User: How can a nanobody grip a helical surface where nonpolar side chains lie among glutamines and charged residues, so that covering the former risks stripping water from the latter? The target is the UPF0342 protein BT9727_0768 from Bacillus thuringiensis subsp. konkukian.

Target sequence: MTKNIHDVAYELQKAIAENDDFKTLKESYAAVQADAASKNLFDEFRTMQLSLQQKMMQGQEITEEDNQQAQEVVVRIQQDAKITKLMETEQRLNVVIGDVNKIIMKPLEELYSAQQQA

Starting nanobody: QGQLVESGGGLVQPGGSLRLSCADAGSLFIFFNSGWYRQAPGKERELVARIDLLGRTDYADFVKGRFTISRDNAKSTLYLQMNSLKPEDTAMYYCAKYFGNPFDPAGAYWGQGTRVTVSA

The two are predicted to dock like this:
Amino acid sequence: MTKNIHDVAYELQKAIAENDDFKTLKESYAAVQADAASKNLFDEFRTMQLSLQQKMMQGQEITEEDNQQAQEVVVRIQQDAKITKLMETEQRLNVVIGDVNKIIMKPLEELYSAQQQA
Amino acid sequence: QGQLVESGGGLVQPGGSLRLSCADAGSLFIFFNSGWYRQAPGKERELVARIDLLGRTDYADFVKGRFTISRDNAKSTLYLQMNSLKPEDTAMYYCAKYFGNPFDPAGAYWGQGTRVTVSA
């Protein structure tokens, strides 16, 4: 029996696009983008997040100044209802995508399960 | 670069309790999502509990109500309080930190693990 794997992947894409958590994510994102204060804060958060991620990937030390700056940004994020709603929906969608990925990888994991897991 | 170090594992009787700790030496739990995973011999690594940078928690169905995840950002330490332990909870327990964006996955940092044994 043959199913075209790419056709099935596009069906999955459509299911993700129709997922309630994805729809909520879109709404939450739009709410942040529509508010200048929230948008600027979220952009600051994302920029700092990427900068710190790059330092860690390059083996650079995370300094006390980095920690203080990160703490200050997170406190402001925690006080912004639009951003915290957006982050909640991102987390829920992450669970959904993680579950899908585990399903997709199951055949390979079963084939190699006696040797290792990453 | 930070290292995640788990501790608090051990041998416990069914119905007992353990508290796992994961210390992140000199690094940024406040900016990461964090979680506990476990792997029993011959089984896949599976999520136990996670906590986002806002303090919101999520639990696997099999551990809800028995385990509580928490984080002390000032000490860069993640905790897992495990109560009412069962023999099927026997596993190596790992902590991890990662960014929580489902469309831009970053690599996760993993600890070396701490062993939990629940003897029948």

Advisor: It needs to match the surface's shape while giving buried polar groups hydrogen-bond partners. All structures and binding effects here are predictions, with no binder made or tested. Numbering is sequential along each chain, not by an antibody scheme. Each trial is compared with the parent sequence, the best design so far.

User: What does F99W do in CDR3?

Advisor: It scores above the parent sequence and is kept. Tryptophan retains phenylalanine's packing against target Q49 and Q53 and also reaches M56, so the larger ring probably helps by covering more of that helix.

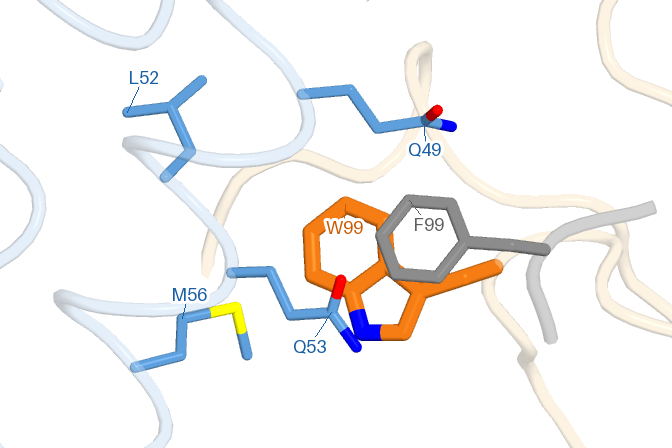
F99W beside target Q49, L52, Q53 and M56, with the old side chain gray, the new one orange and target residues blue. The close-ups each come from a single predicted structure, whose polar contacts are dashed; the text counts only contacts that most of the models share.

User: And D52N+R56S+D58N in CDR2?

Advisor: The predicted effect is positive, and all three carry forward. Serine hydrogen-bonds to target E88, which arginine only grazes. Unlike the aspartates, binder N52 brushes target E88 and Q91, and binder N58 brushes target V95. Neutral groups may suit this acidic neighborhood, but no substitution is isolated.

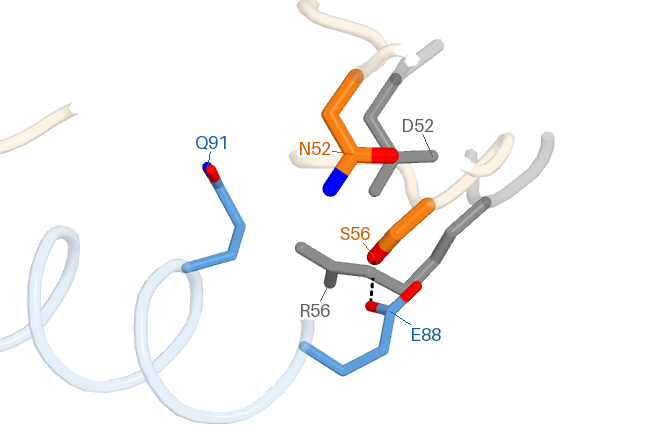
R56S and D52N beside target E88 and Q91.

User: What about F31L+L53P?

Advisor: The pair is predicted to be harmful and is dropped. In CDR1, leucine keeps target M48 and A70 but loses F45, Q49 and V74. In CDR2, proline, which lacks an amide hydrogen, loses a backbone hydrogen bond to target Q78, along with packing against F45.

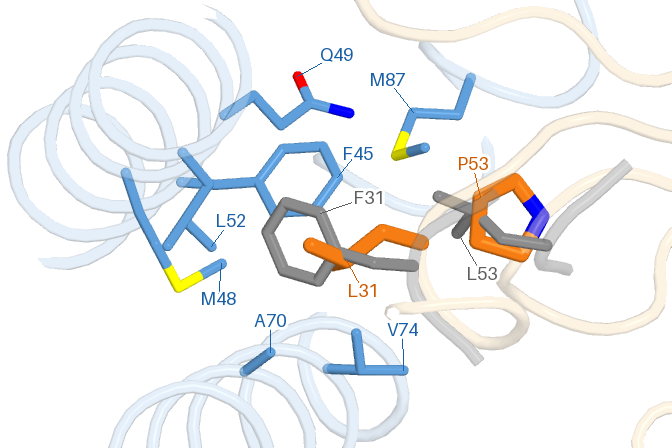
F31L+L53P among target F45, M48, A70, V74 and M87.

User: How does F103V fare?

Advisor: It scores about level, so the parent sequence stays. This CDR3 position trades target E90 and L93 for N94 and G98, adding a backbone hydrogen bond to N94. The gains may offset the losses.

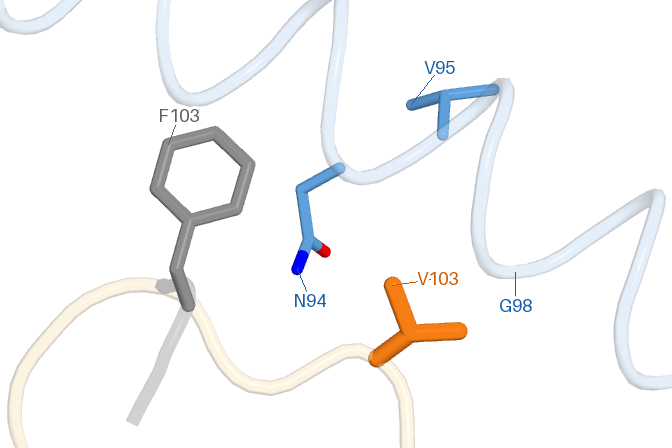
F103V near target N94, V95 and G98, with the old binder laid onto the new pose.

User: And N101Y+P102H+F103V?

Advisor: The predicted effect is neutral, and none is kept. Tyrosine settles against target F42, R46, L86 and E90, where asparagine makes little contact. However, histidine exchanges proline's hold on target N94 for a backbone bond to E90, and valine gives up target E90 and L93.

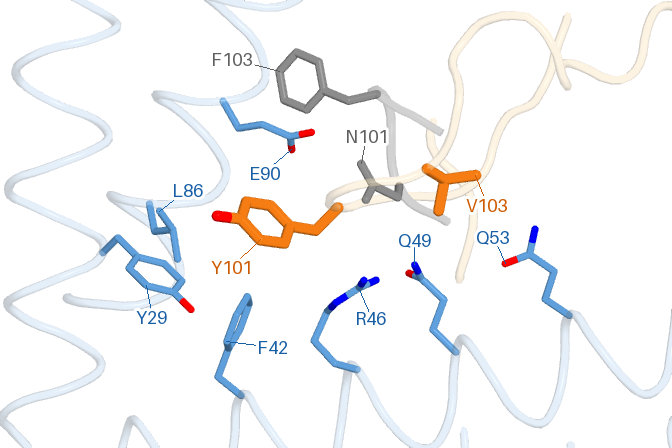
N101Y and F103V near target F42, R46, Q49, L86 and E90.

User: What happens with F31I?

Advisor: It scores below the parent sequence and is discarded. Isoleucine meets target L52 and A70, abandoning F45, M48, Q49 and V74, and the binder shifts. Branching next to the backbone may fit this nonpolar patch poorly.

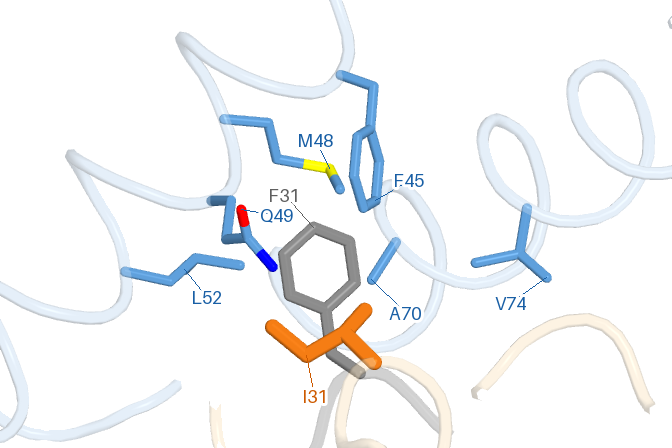
F31I among target F45, M48, Q49, L52, A70 and V74.

User: What about L54V in CDR2?

Advisor: This is predicted to be helpful and joins the parent sequence. Valine keeps only target M87, where leucine also touches Q78, T84 and E88. Meanwhile, binder N52 gains a hydrogen bond to the backbone of target M87, so a shorter side chain may let the loop seat better.

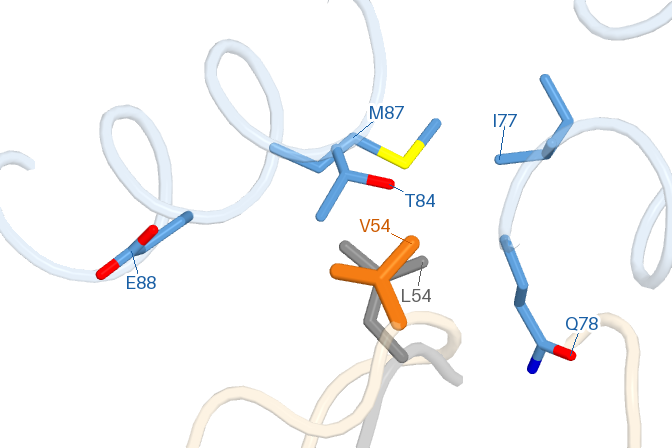
L54V beside target Q78, T84, M87 and E88.

User: And R50N+N52L+W99F?

Advisor: Together they are predicted to be harmless, but are not adopted. Binder N50 hydrogen-bonds to target Q91, which arginine only skims. Leucine rests against that glutamine but forfeits the bond to target M87, and the smaller ring at 99 loses target L52.

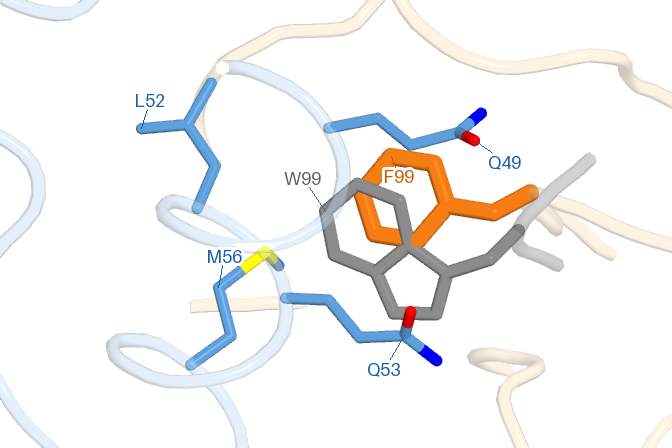
W99F beside target Q49, L52, Q53 and M56.

User: How does I30V+Y98F+F103Y compare?

Advisor: It scores slightly above the parent sequence and replaces it. Valine adds target A70 to CDR1's contacts with Q71 and V74. Binder Y103 meets target N94, whereas the parent's phenylalanine has no stable partner. Position 98 makes no lasting contact either way.

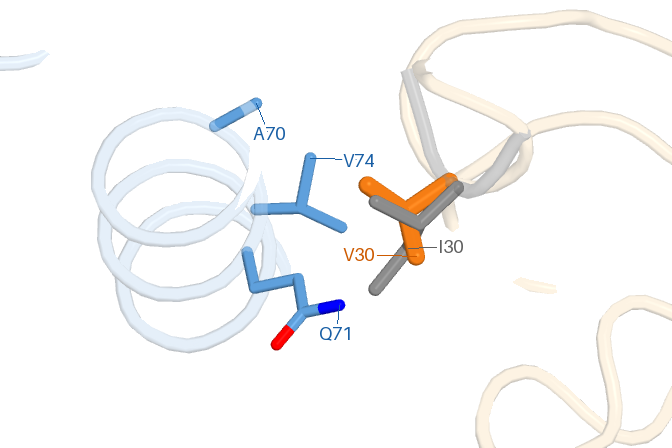
I30V beside target A70, Q71 and V74.

User: What does G100A do?

Advisor: Its predicted effect is neutral, so glycine stays. A glancing contact with target Q49 becomes a backbone hydrogen bond, but binder Y103 loses target N94.

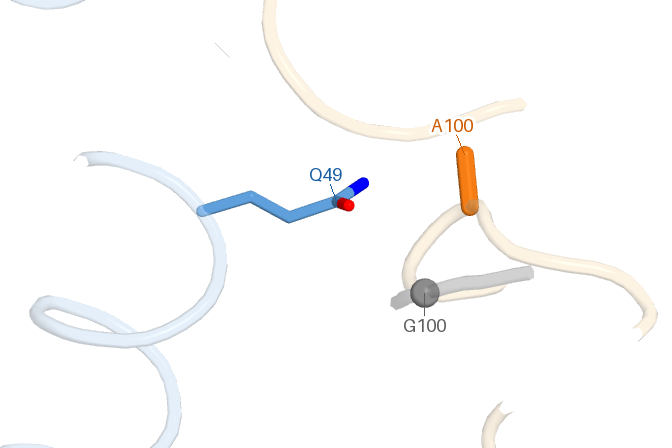
G100A beside target Q49.

User: And P102T?

Advisor: It is predicted to be harmless, leaving the parent sequence unchanged. Both proline and threonine merely brush target N94, and new hydrogen bonds elsewhere bring no evident benefit.

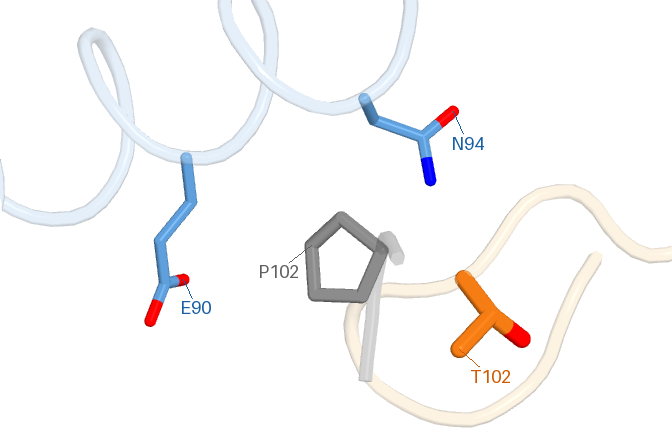
P102T near target E90 and N94.

User: What about G100F+Y103F?

Advisor: The predicted effect is slightly positive, and both are kept. Where glycine offers no side chain, binder F100 lies against target F42, F45, R46, M87 and E90, with backbone bonds to R46 and Q49. A ring plausibly suits these aromatic and methionine neighbors. Possibly limiting the gain, position 103 releases target N94, and binder V30 loses target A70 and V74.

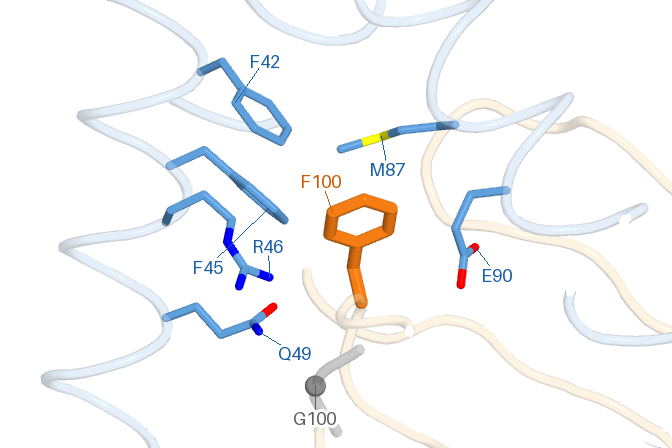
G100F among target F42, F45, R46, Q49, M87 and E90.

User: How does S34L+L53I+P102T fare?

Advisor: This trial scores below the parent sequence, which stands. Position 34 has no stable target contact before or after, isoleucine preserves leucine's partners, and threonine loses proline's packing against target E90. Since P102T alone is harmless earlier, the contacts give no clear explanation.

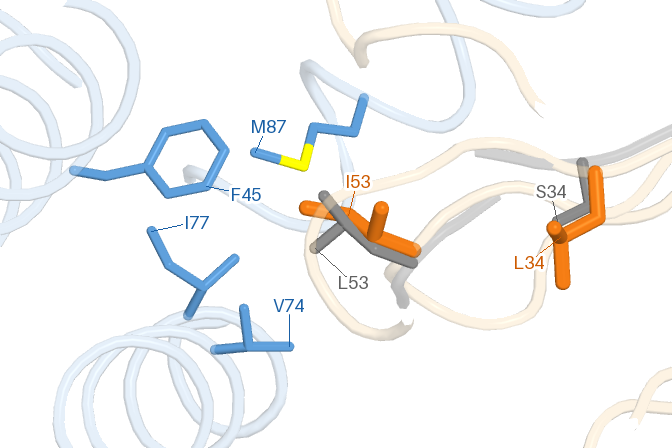
L53I and S34L with target F45, V74, I77 and M87.

User: And N52D+W99F+F100Y?

Advisor: The combination is predicted to be harmful and is rejected. Tyrosine adds a hydrogen bond to target E90, but position 99 loses target L52, and aspartate loses asparagine's bonds to target M87 and Q91. Its charged side chain cannot donate to a backbone carbonyl, which may contribute.

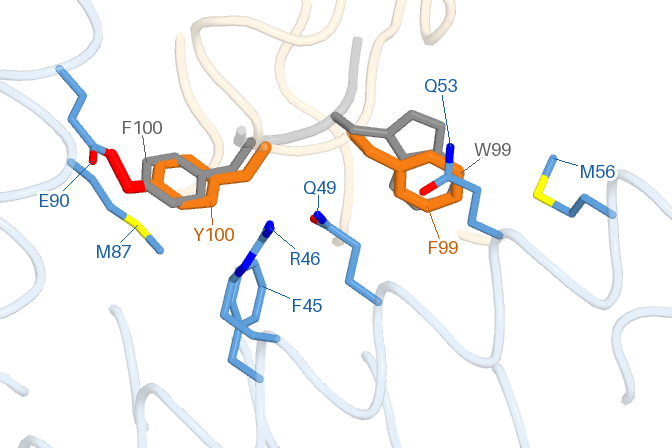
F100Y and W99F near target F45, Q49, M56, M87 and E90.

User: What about F31M+S56K+F100V?

Advisor: It scores far below the parent sequence, and nothing carries forward. Valine retains only target F45 and M87 from the ring's broad footprint. Lysine touches more than serine does but brings positive charge near target R92, while methionine loses target V74. Lost packing and repulsion may both matter.

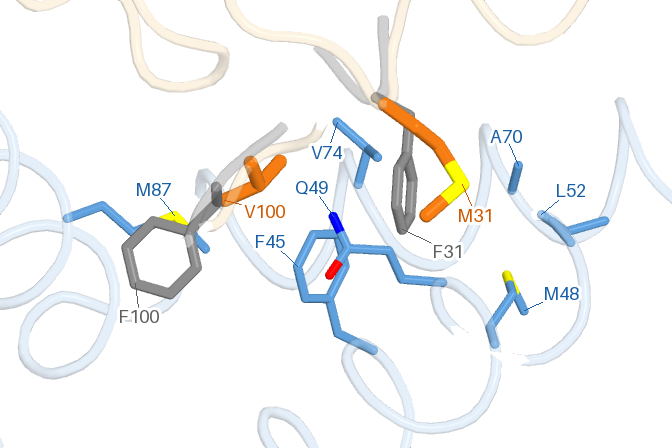
F31M and F100V among target F45, M48, L52, V74 and M87.

User: What does F31L+P102T+G107D do?

Advisor: The predicted effect is positive, and this becomes the parent sequence. Leucine keeps target F45, M48 and A70 while losing Q49, L52 and V74. Threonine trades packing against target E90 for a backbone bond to N94, and binder N101 gains one to target E90. Position 107 remains without a stable partner. CDR3 may sit better, but F31L and P102T also appear in losing combinations, so the credit is unresolved.

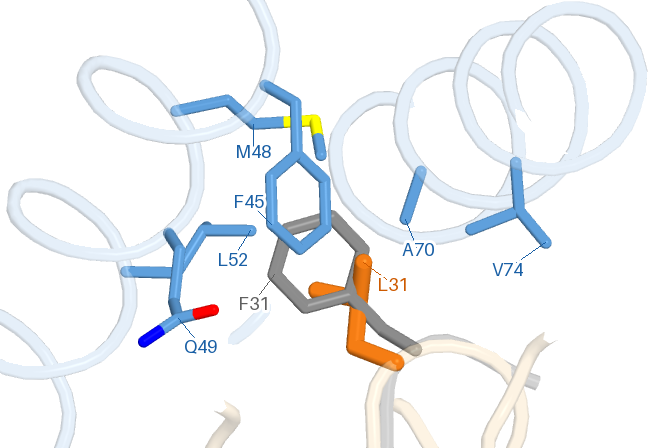
F31L among target F45, M48, Q49, L52, A70 and V74.

User: And F100W?

Advisor: It scores about the same, so phenylalanine stays. Tryptophan covers the same target residues except L86, suggesting that extra ring area adds little here.

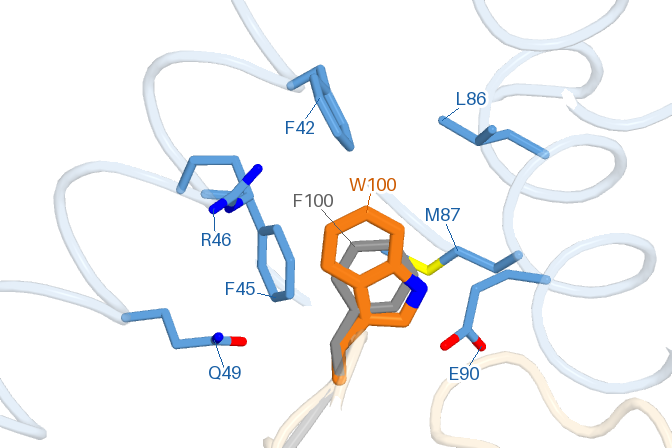
F100W among target F42, F45, R46, L86, M87 and E90.

User: How does R50H+V54Y compare?

Advisor: The predicted effect is strongly negative, and both are dropped. Histidine loses arginine's packing against target Q91 and its hydrogen bond to N94. Tyrosine bonds to the backbone of target T84 and E88, yet the binder's framework E44 loses its salt bridge with target K106. Bulk at 54 may disturb the seating, though either substitution could be responsible.

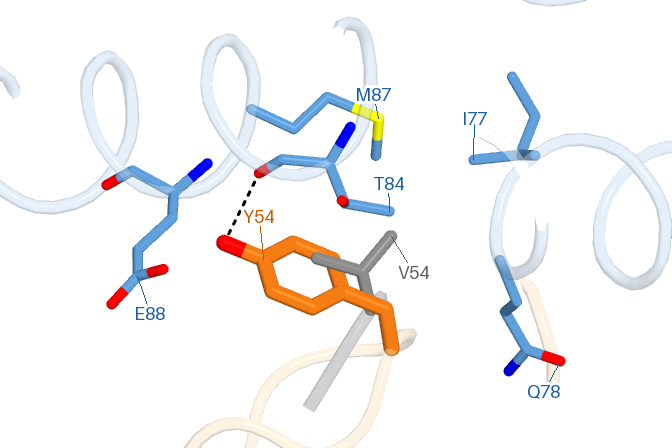
V54Y beside target Q78, T84, M87 and E88.

User: What about N52D+V54L+F100Y?

Advisor: This is predicted to be very harmful, so the parent sequence holds. Tyrosine again bonds to target E90, while losing L86, and aspartate again loses the bond to target M87. Leucine keeps valine's partners, but neighboring binder L53 loses target Q78 and M87, suggesting a poorer CDR2 fit.

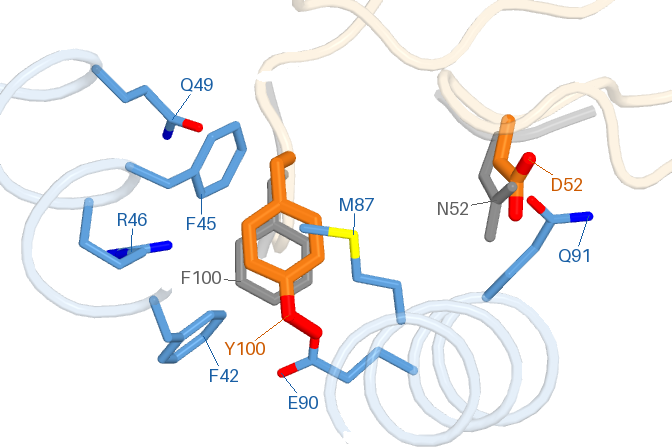
F100Y and N52D near target F42, F45, M87, E90 and Q91.

User: Which design is best overall?

Advisor: The one carrying I30V+F31L+D52N+L54V+R56S+D58N+F99W+G100F+P102T+G107D. It scores far above the starting nanobody, and its interface is predicted with confidence.

Final sequence: QGQLVESGGGLVQPGGSLRLSCADAGSLFVLFNSGWYRQAPGKERELVARINLVGSTNYADFVKGRFTISRDNAKSTLYLQMNSLKPEDTAMYYCAKFWFNTFDPADAYWGQGTRVTVSA

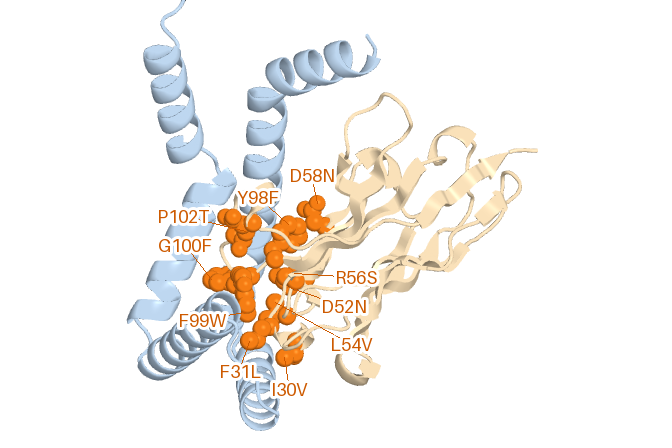
The final complex, with the target pale blue, the binder pale orange and side chains that differ from the start as orange spheres.

User: What does this target want from a binder?

Advisor: The predictions favor nonpolar packing bordered by hydrogen bonds. In CDR3, that means tryptophan at 99 along target Q49, Q53 and M56, and phenylalanine or tryptophan at 100 against target F42, F45 and M87. Binder N101 and T102 add backbone bonds to target E90 and N94, while position 103 is fairly tolerant. In CDR1, L28, V30 and L31 supply aliphatic packing, with leucine at 31 supported only in combination.

In CDR2, they favor L53 against target F45 and M87, compact valine at 54, and neutral polar residues at 52 and 56. Binder R50 bonds to target N94, and framework E44 pairs with target K106.

They disfavor isoleucine at 31 and larger side chains at 54. On the weaker evidence of combined substitutions, they also argue against histidine at 50, aspartate at 52, proline at 53, lysine at 56, and valine or tyrosine at 100.